# Mutating a nanobody against an FkbM methyltransferase domain

The target was a methyltransferase FkbM domain-containing protein from Bdelloidea.

Target sequence: MPQDYTLICLNSGSDQNTSWFTEVQHIFVKTITLNELVPILHARGVRGAIIKMDIEGSESFALESGSQIFDLFDIPVVQMEWLKVRSFPDRVKFLIDFFTKRNYVPKTFQCQPLDIKNIQVWPNDLCWTEGNISCC

Starting nanobody, numbered sequentially along the chain: EVQLVESGGGLVQPGGSLRLSCTTSTSILEFKFMGWYRQAPGKQRELVASINRFGFTVYADSMKGRFTISRDNARNTVFLEMNNLTTEDTAVYYCNAETLISIRSSEQYWGQGTQVTVSS

Predicted complex (target, then binder):
């Protein structure tokens, strides 16, 4: 049943208006928080989701305002652009704390574990995976 | 080896109720989802209800309001309460457990099924 997981994509629409586009089962949704997706996903019978975040360094803000989805749905993988985030120590700290608290581990897209004590050398894109998932 | 054992099926009159149970040989918390599917003769197997490890539930539209899935983590058991049964609910009911191996791959475990027959 891997096809039963919904893909949620958070992308910058542009650098203008800091809008986020969210895709739910390939449906683009403009400018809503992750928490606002909870009733939508529930009404559609979604059991869990994979989240892809490429919002130009604003990933921590989206998660700060949208953590409820992680408490209610099965989110086995979060794919994240790290390129812009690494330049902001406060955002890095938030993201590390957010995911390790929930028992996620960072990995490359080739499923190689990343060392949380050496974040400066992490690749531009990475996955956070729940500990029982062998590969992203 | 993961084993799922269903019980609680049987013959019931229309309007009646049944409670199905499914016990796992391993911790129920190791599965991302557990659920019930059913298959009537000549039809494809269909989802009835699913529950994740946080207790969040999903029901097929036709079962909404009549069926309730629940779990008892301490007993490694998932339940299906079926109320207001009709002859169209006659099927073999299968317990299912699922865990992910990767984002493109899962492992599913199935019970042998328990027959539910609704007839007057």
């Amino acid at each position: 049943m891997p096809q039963d997981y919904t893909l949620i994509c958070l992308n910058s629409g542009s650098d203008q208006n800091t809008s986020w586009f969210t895709e739910v089962q390939h449906i683009f949704v403009k400018t809503i928080t992750l928490n606002e997706l909870v009733p939508i996903l529930h009404a559609r019978g979604v059991r869990g989701a994979i989240i892809k975040m490429d919002i130009e360094g604003s990933e921590s803000f989206a998660l700060e305002s949208g953590s409820q989805i992680f408490d209610l749905f099965d989110i086995p993988v979060v794919q994240m652009e790290w390129l812009k985030v690494r330049s902001f120590p406060d955002r890095v700290k938030f993201l590390i704390d957010f995911f390790t608290k929930r028992n996620y581990v960072p990995k490359t897209f080739q499923c190689q574990p990343l060392d949380i004590k050496n974040i400066q050398v992490w690749p531009n894109d990475l996955c956070w995976t729940e500990g029982n998932i062998s590969c992203c | 080896e993961v084993q799922l054992v269903e019980s609680g099926g049987g013959l019931v009159q229309p309007g009646g109720s049944l409670r199905l149970s499914c016990t796992t040989s391993t911790s129920i918390l190791e599965f991302k989802f557990m659920g019930w599917y059913r298959q009537a003769p000549g039809k494809q197997r269909e989802l009835v209800a699913s529950i994740n490890r946080f207790g969040f539930t999903v029901y097929a539209d036709s079962m909404k309001g009549r069926f309730t899935i629940s779990r008892d983590n301490a007993r490694n058991t998932v339940f299906l309460e079926m109320n207001n049964l009709t002859t169209e609910d006659t099927a073999v009911y299968y317990c299912n457990a699922e865990t992910l191996i990767s984002i493109r791959s899962s492992e599913q475990y199935w019970g042998q099924g328990t027959q539910v027959t609704v007839s007057s």

Every structure and effect described here came from modelling and remains a prediction, untested by experiment.

## Asn52 to Phe

Mutating Asn52 to Phe in CDR2 was expected to reduce affinity relative to the starting nanobody, our first template. Asn52 had hydrogen-bonded to the backbone of target Leu72, which a phenyl ring cannot do. The variant could not be placed reliably on the target.

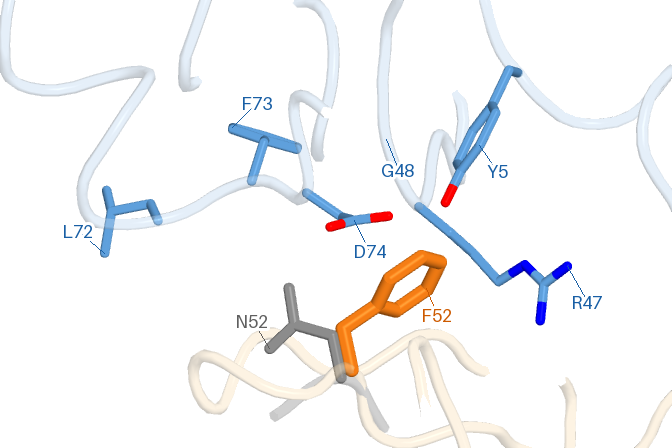
Asn52 to Phe, overlaid on the template's pose near target Arg47 and Leu72, with the old side chain gray, the new one orange and target residues blue. Throughout, dashed lines are the polar contacts of just the one model drawn; the discussion ignores those that don't recur across predictions.

## Asn52 to Phe and Ile101 to Leu

Pairing Asn52 to Phe with Ile101 to Leu also came out behind in the prediction, again without a dependable binding mode. In the template, the CDR3 backbone at Ile101 hydrogen-bonded to target Ser134. Since Phe52 had been unfavorable alone, this told us little about leucine.

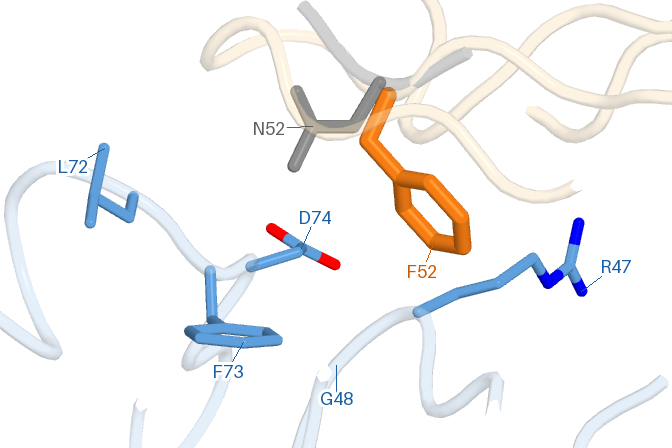
Asn52 to Phe, overlaid on the template's pose near target Leu72 and Phe73.

## Arg53 to Ser and Phe54 to Tyr

With Arg53 to Ser and Phe54 to Tyr in CDR2, the modelled interaction got weaker and its geometry uncertain. Arg53 had formed salt bridges with target Asp74 and Glu130, while Phe54 lay against Leu72 and Phe73. Serine removed a charge and tyrosine added a hydroxyl beside hydrophobic residues; either could have mattered.

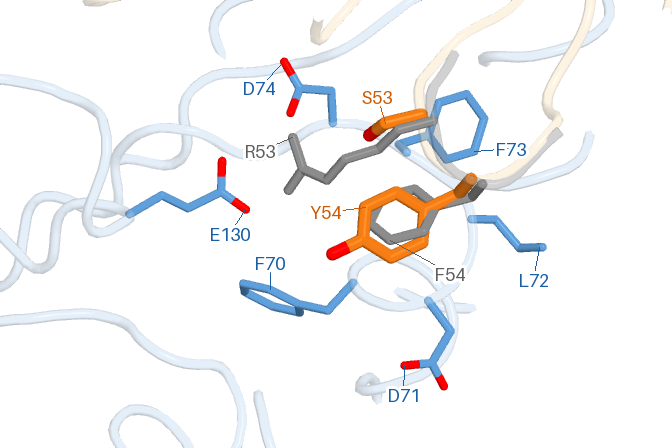
Arg53 to Ser and Phe54 to Tyr, overlaid on the template's pose near target Leu72, Phe73, Asp74 and Glu130.

## Ser106 to Phe

Ser106 to Phe in CDR3 left predicted affinity about level. Serine had grazed target Met1 and Pro2, and the ring settled against Pro2. Extra packing at this chain end apparently offered little.

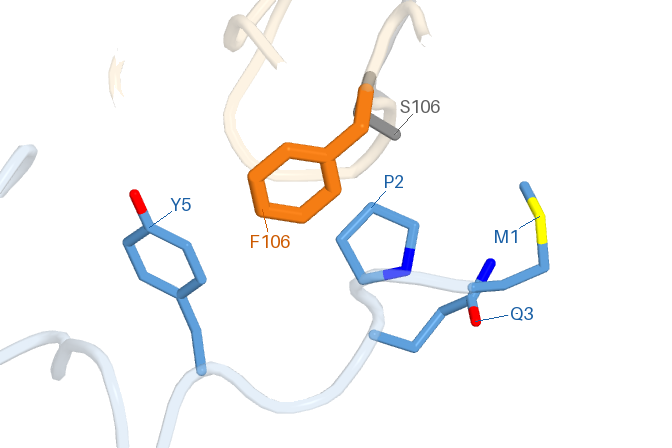
Ser106 to Phe beside target Met1 and Pro2.

## Phe33 to Ile and Glu98 to Gly

The variant combining Phe33 to Ile with Glu98 to Gly scored below the template, and no convincing complex emerged. Phe33, in CDR1, had rested on target Arg47 and Asp74. Glu98, in CDR3, had touched Met1 and paired with Arg47. Losing the ring, the salt bridge or both could have been responsible.

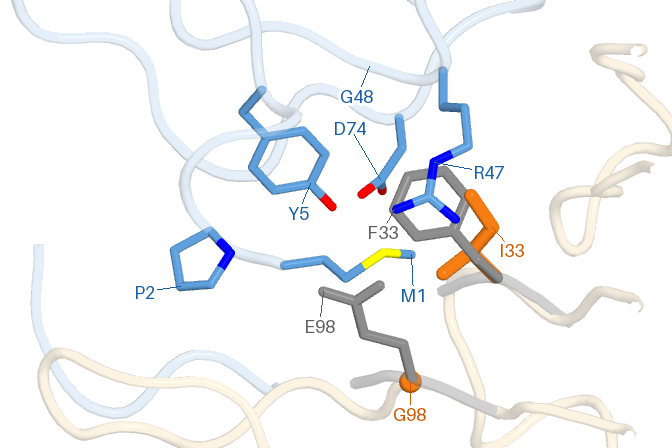
Phe33 to Ile and Glu98 to Gly, overlaid on the template's pose near target Met1, Arg47 and Asp74.

## Ile101 to Leu

On its own, Ile101 to Leu was expected to reduce affinity, and its placement was unreliable. Ile101 had held target Ser134 through backbone atoms that leucine also has, so the contacts did not explain this result.

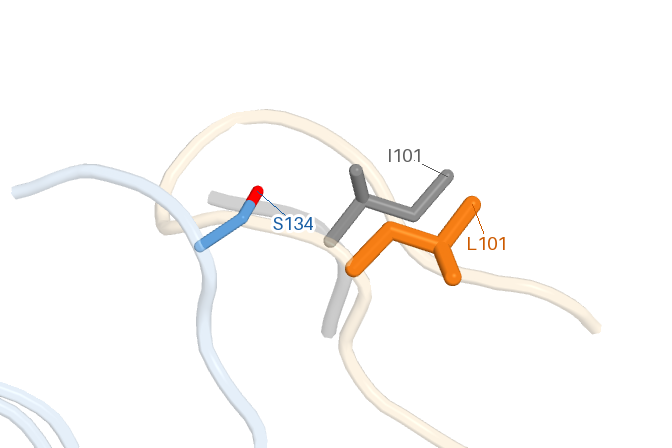
Ile101 to Leu beside target Ser134.

## Lys32 to Arg and Glu98 to Arg

Lys32 to Arg with Glu98 to Arg came out far ahead in the prediction and became the template. In CDR1, Arg32 kept lysine's salt bridges to target Asp74 and Glu130, while adding a hydrogen bond to Tyr5 and packing against Pro76 and Ile133.

Arg98 exchanged the salt bridge to target Arg47 for one to Asp4, although its positive charge now lay near Arg47. The binder's Phe33 also reached Asp4. Arginine's long, broad-tipped side chain plausibly suited both acidic sites, but neither mutation could be credited separately.

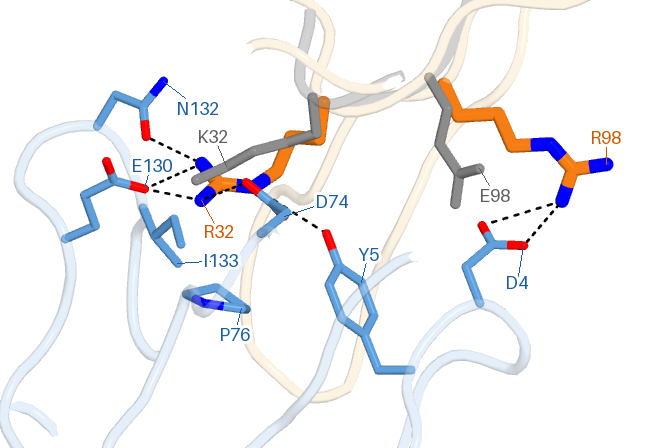
Lys32 to Arg and Glu98 to Arg among target Asp4, Tyr5, Asp74 and Glu130.

## Arg32 to Ser and Ile103 to Glu

Mutating Arg32 to Ser and Ile103 to Glu made the modelled interaction much weaker, leaving no trustworthy pose. Serine could not replace Arg32's salt bridges to target Asp74 and Glu130. Glutamate introduced a charge where Ile103, in CDR3, had met hydrophobic Val77 on a target strand. Both were plausible causes.

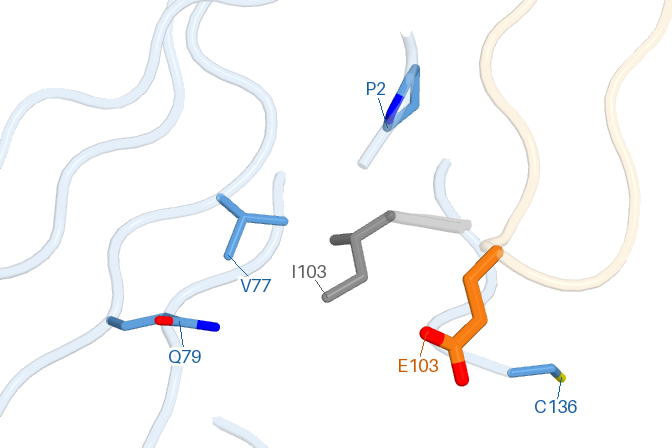
Ile103 to Glu, overlaid on the template's pose near target Val77 and Cys136.

## Phe56 to Leu

Phe56 to Leu in CDR2 was expected to enhance affinity, and we carried it forward. The ring had contacted target His42 and Phe73; leucine retained only Phe73. The binder's Arg98 also no longer sat close to target Arg47. Less repulsion may have helped, though the contacts gave no clear explanation.

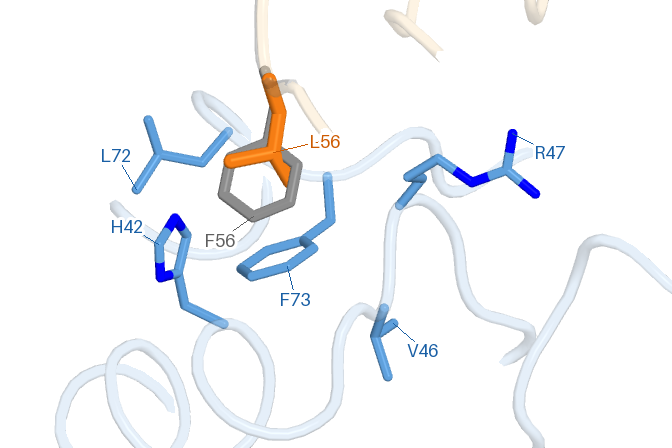
Phe56 to Leu near target His42 and Phe73.

## Phe33 to Val

Phe33 to Val scored far below the template. The ring had spanned target Asp4, Tyr5 and Arg47, whereas valine reached only Asp4. Hydrogen bonds from binder Asn52 to target Leu72 and from binder Ile101 to target Ser134 also disappeared, suggesting that the large ring helped seat the other loops.

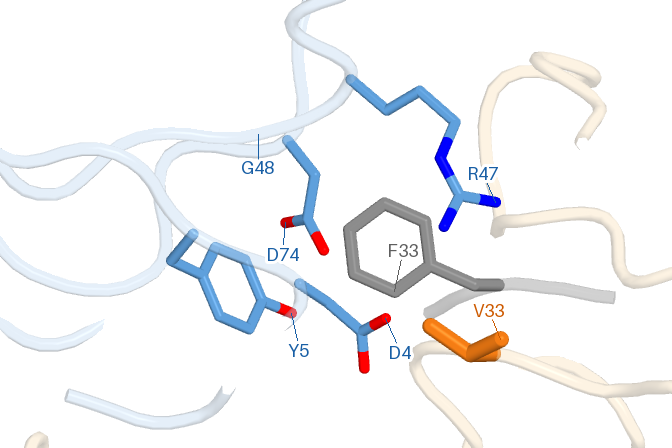
Phe33 to Val near target Asp4, Tyr5 and Arg47.

## Ile101 to Leu

On this template, Ile101 to Leu made no appreciable difference to predicted affinity. Leucine preserved the backbone hydrogen bonding to target Ser134. Its earlier penalty therefore seemed to depend on the rest of the nanobody. We kept isoleucine.

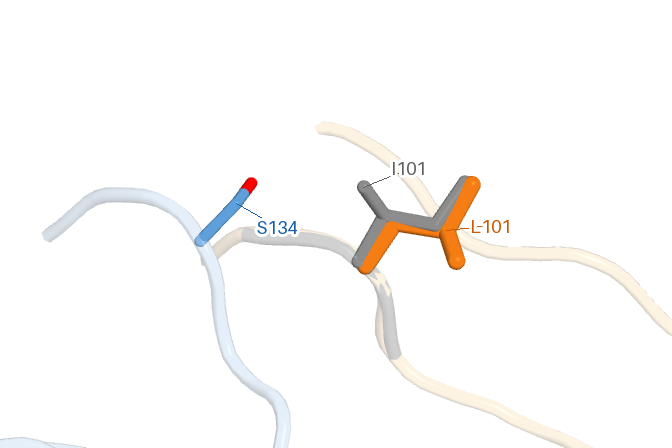
Ile101 to Leu next to target Ser134.

## Asn52 to Phe

Asn52 to Phe, revisited here, fell far behind in the prediction and had no reliable placement. Asn52 by now hydrogen-bonded to the backbones of target Arg47 and Leu72. As before, a bulky, nonpolar ring probably fitted poorly where a small amide had satisfied the target's backbone.

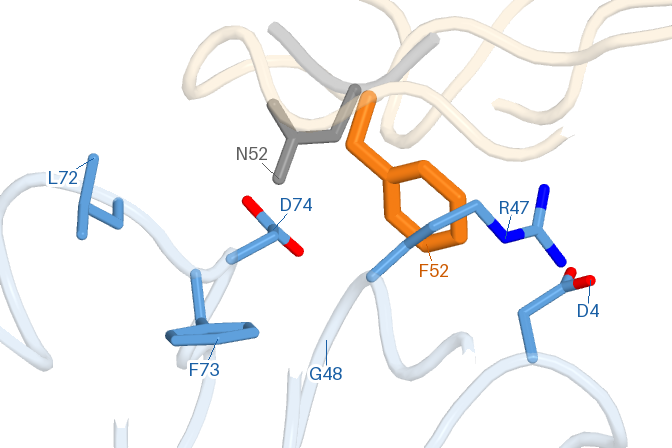
Asn52 to Phe, overlaid on the template's pose near target Arg47 and Leu72.

## Ser50 to Asp

The modelled interaction got stronger with Ser50 to Asp in CDR2, giving us a new template. Serine's hydrogen bond to target Arg47 became a salt bridge, and that charge pairing probably drove the gain. Packing also spread, with binder Phe33, Asn52 and Leu56 meeting target Gly48, Arg47 and His42, respectively.

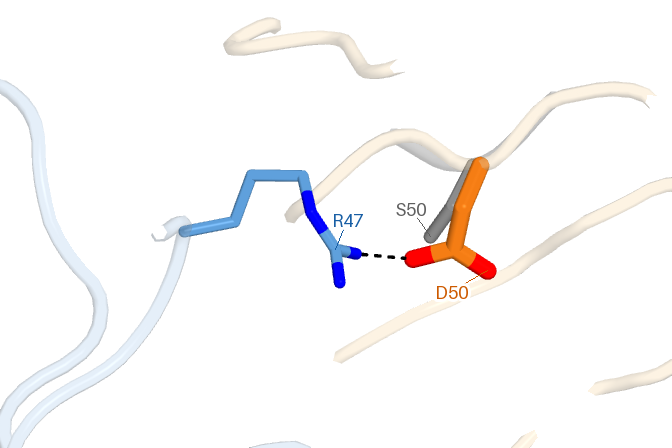
Ser50 to Asp beside target Arg47.

## Leu100 to Val and Ser102 to Pro

Together, Leu100 to Val and Ser102 to Pro in CDR3 were expected to reduce affinity. The shorter valine kept target Tyr5 and Ile133 but lost Pro76, and proline only brushed Cys135, where serine had nestled. Binder Ile101 lost its backbone-to-backbone bond with target Ser134. New contacts elsewhere, with target Met1 and Pro76, apparently did not compensate. Either the lost reach or proline's rigidity might have unsettled the loop.

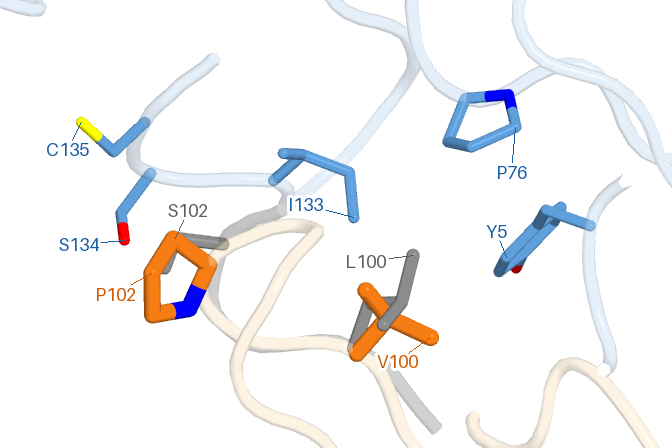
Leu100 to Val and Ser102 to Pro near target Tyr5, Pro76, Ile133 and Cys135.

## Ile51 to Thr

Ile51 to Thr in CDR2 scored about even with the template. Isoleucine had only skimmed target Arg47, and threonine made no lasting contact. Binder Arg53 lost its packing against target Asp74, at no evident cost.

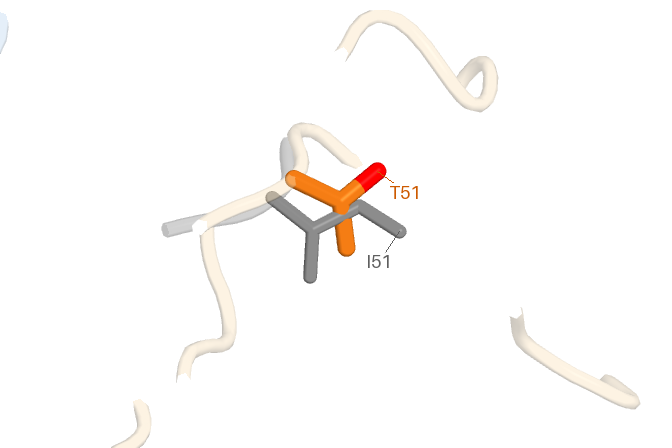
Ile51 to Thr, with no target residue near enough to be drawn.

## Thr57 to Trp and Val58 to His

Thr57 to Trp with Val58 to His, both in CDR2, left the modelled interaction essentially unchanged. Threonine had scarcely met the target, whereas Trp57 lay against helical His42 and hydrogen-bonded to it through the binder's backbone. His58 kept valine's contact with target Arg47 and added Gly45. Packing lost at binder Phe33, Asp50 and Arg53 may have offset these gains.

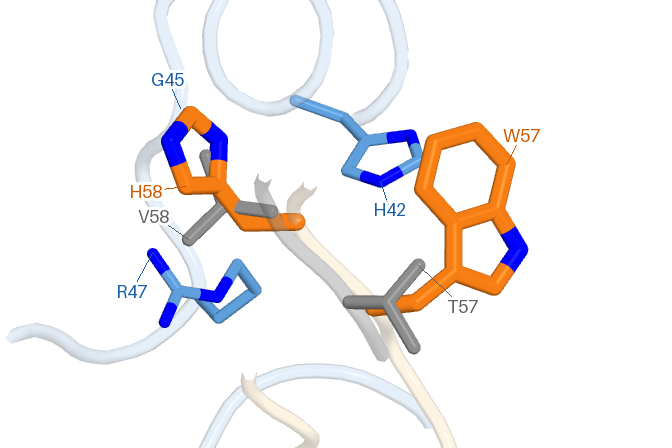
Thr57 to Trp and Val58 to His near target His42, Gly45 and Arg47.

## What the predictions favored

The best design carried Lys32 to Arg, Ser50 to Asp, Phe56 to Leu and Glu98 to Arg. It scored far above the starting nanobody, with a confidently modelled interface.

Final sequence: EVQLVESGGGLVQPGGSLRLSCTTSTSILEFRFMGWYRQAPGKQRELVADINRFGLTVYADSMKGRFTISRDNARNTVFLEMNNLTTEDTAVYYCNARTLISIRSSEQYWGQGTQVTVSS

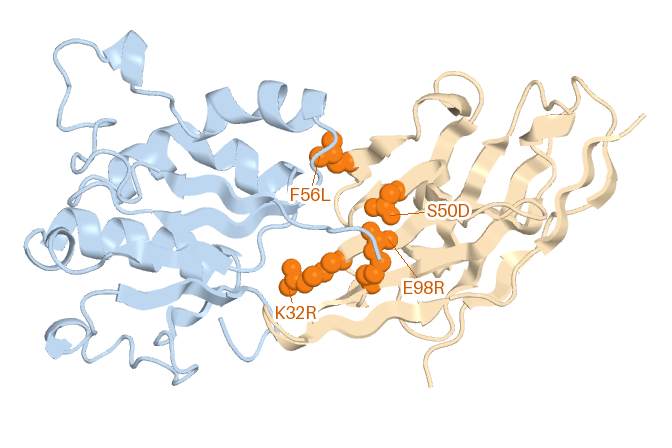
The final complex, with the target pale blue, the binder pale orange and the mutated side chains as orange spheres.

The predictions favored matching charges site by site: binder Arg32 and Arg53 against target Asp74 and Glu130, Arg98 against Asp4, and Asp50 against Arg47. Arg98 again lay near target Arg47 in the final model, so that proximity seemed tolerable.

They also favored a large ring at binder position 33 and a small hydrogen-bonding amide at 52. Hydrophobic side chains supplied the surrounding packing: Phe54 and Leu56 around target Phe73, Leu100 against Tyr5, Pro76 and Ile133, and Ile103 against Ile50, Val77 and Cys136. The backbone at binder position 101 held target Ser134.

The clearest things to avoid were a bulky ring at 52 and a small side chain at 33. Removing the positive charge at 32 or 53, putting a charge at 103, shortening 100 and placing proline at 102 were disfavored only in pairs. Extra bulk at 57, 58 or 106 brought new contacts but no predicted benefit.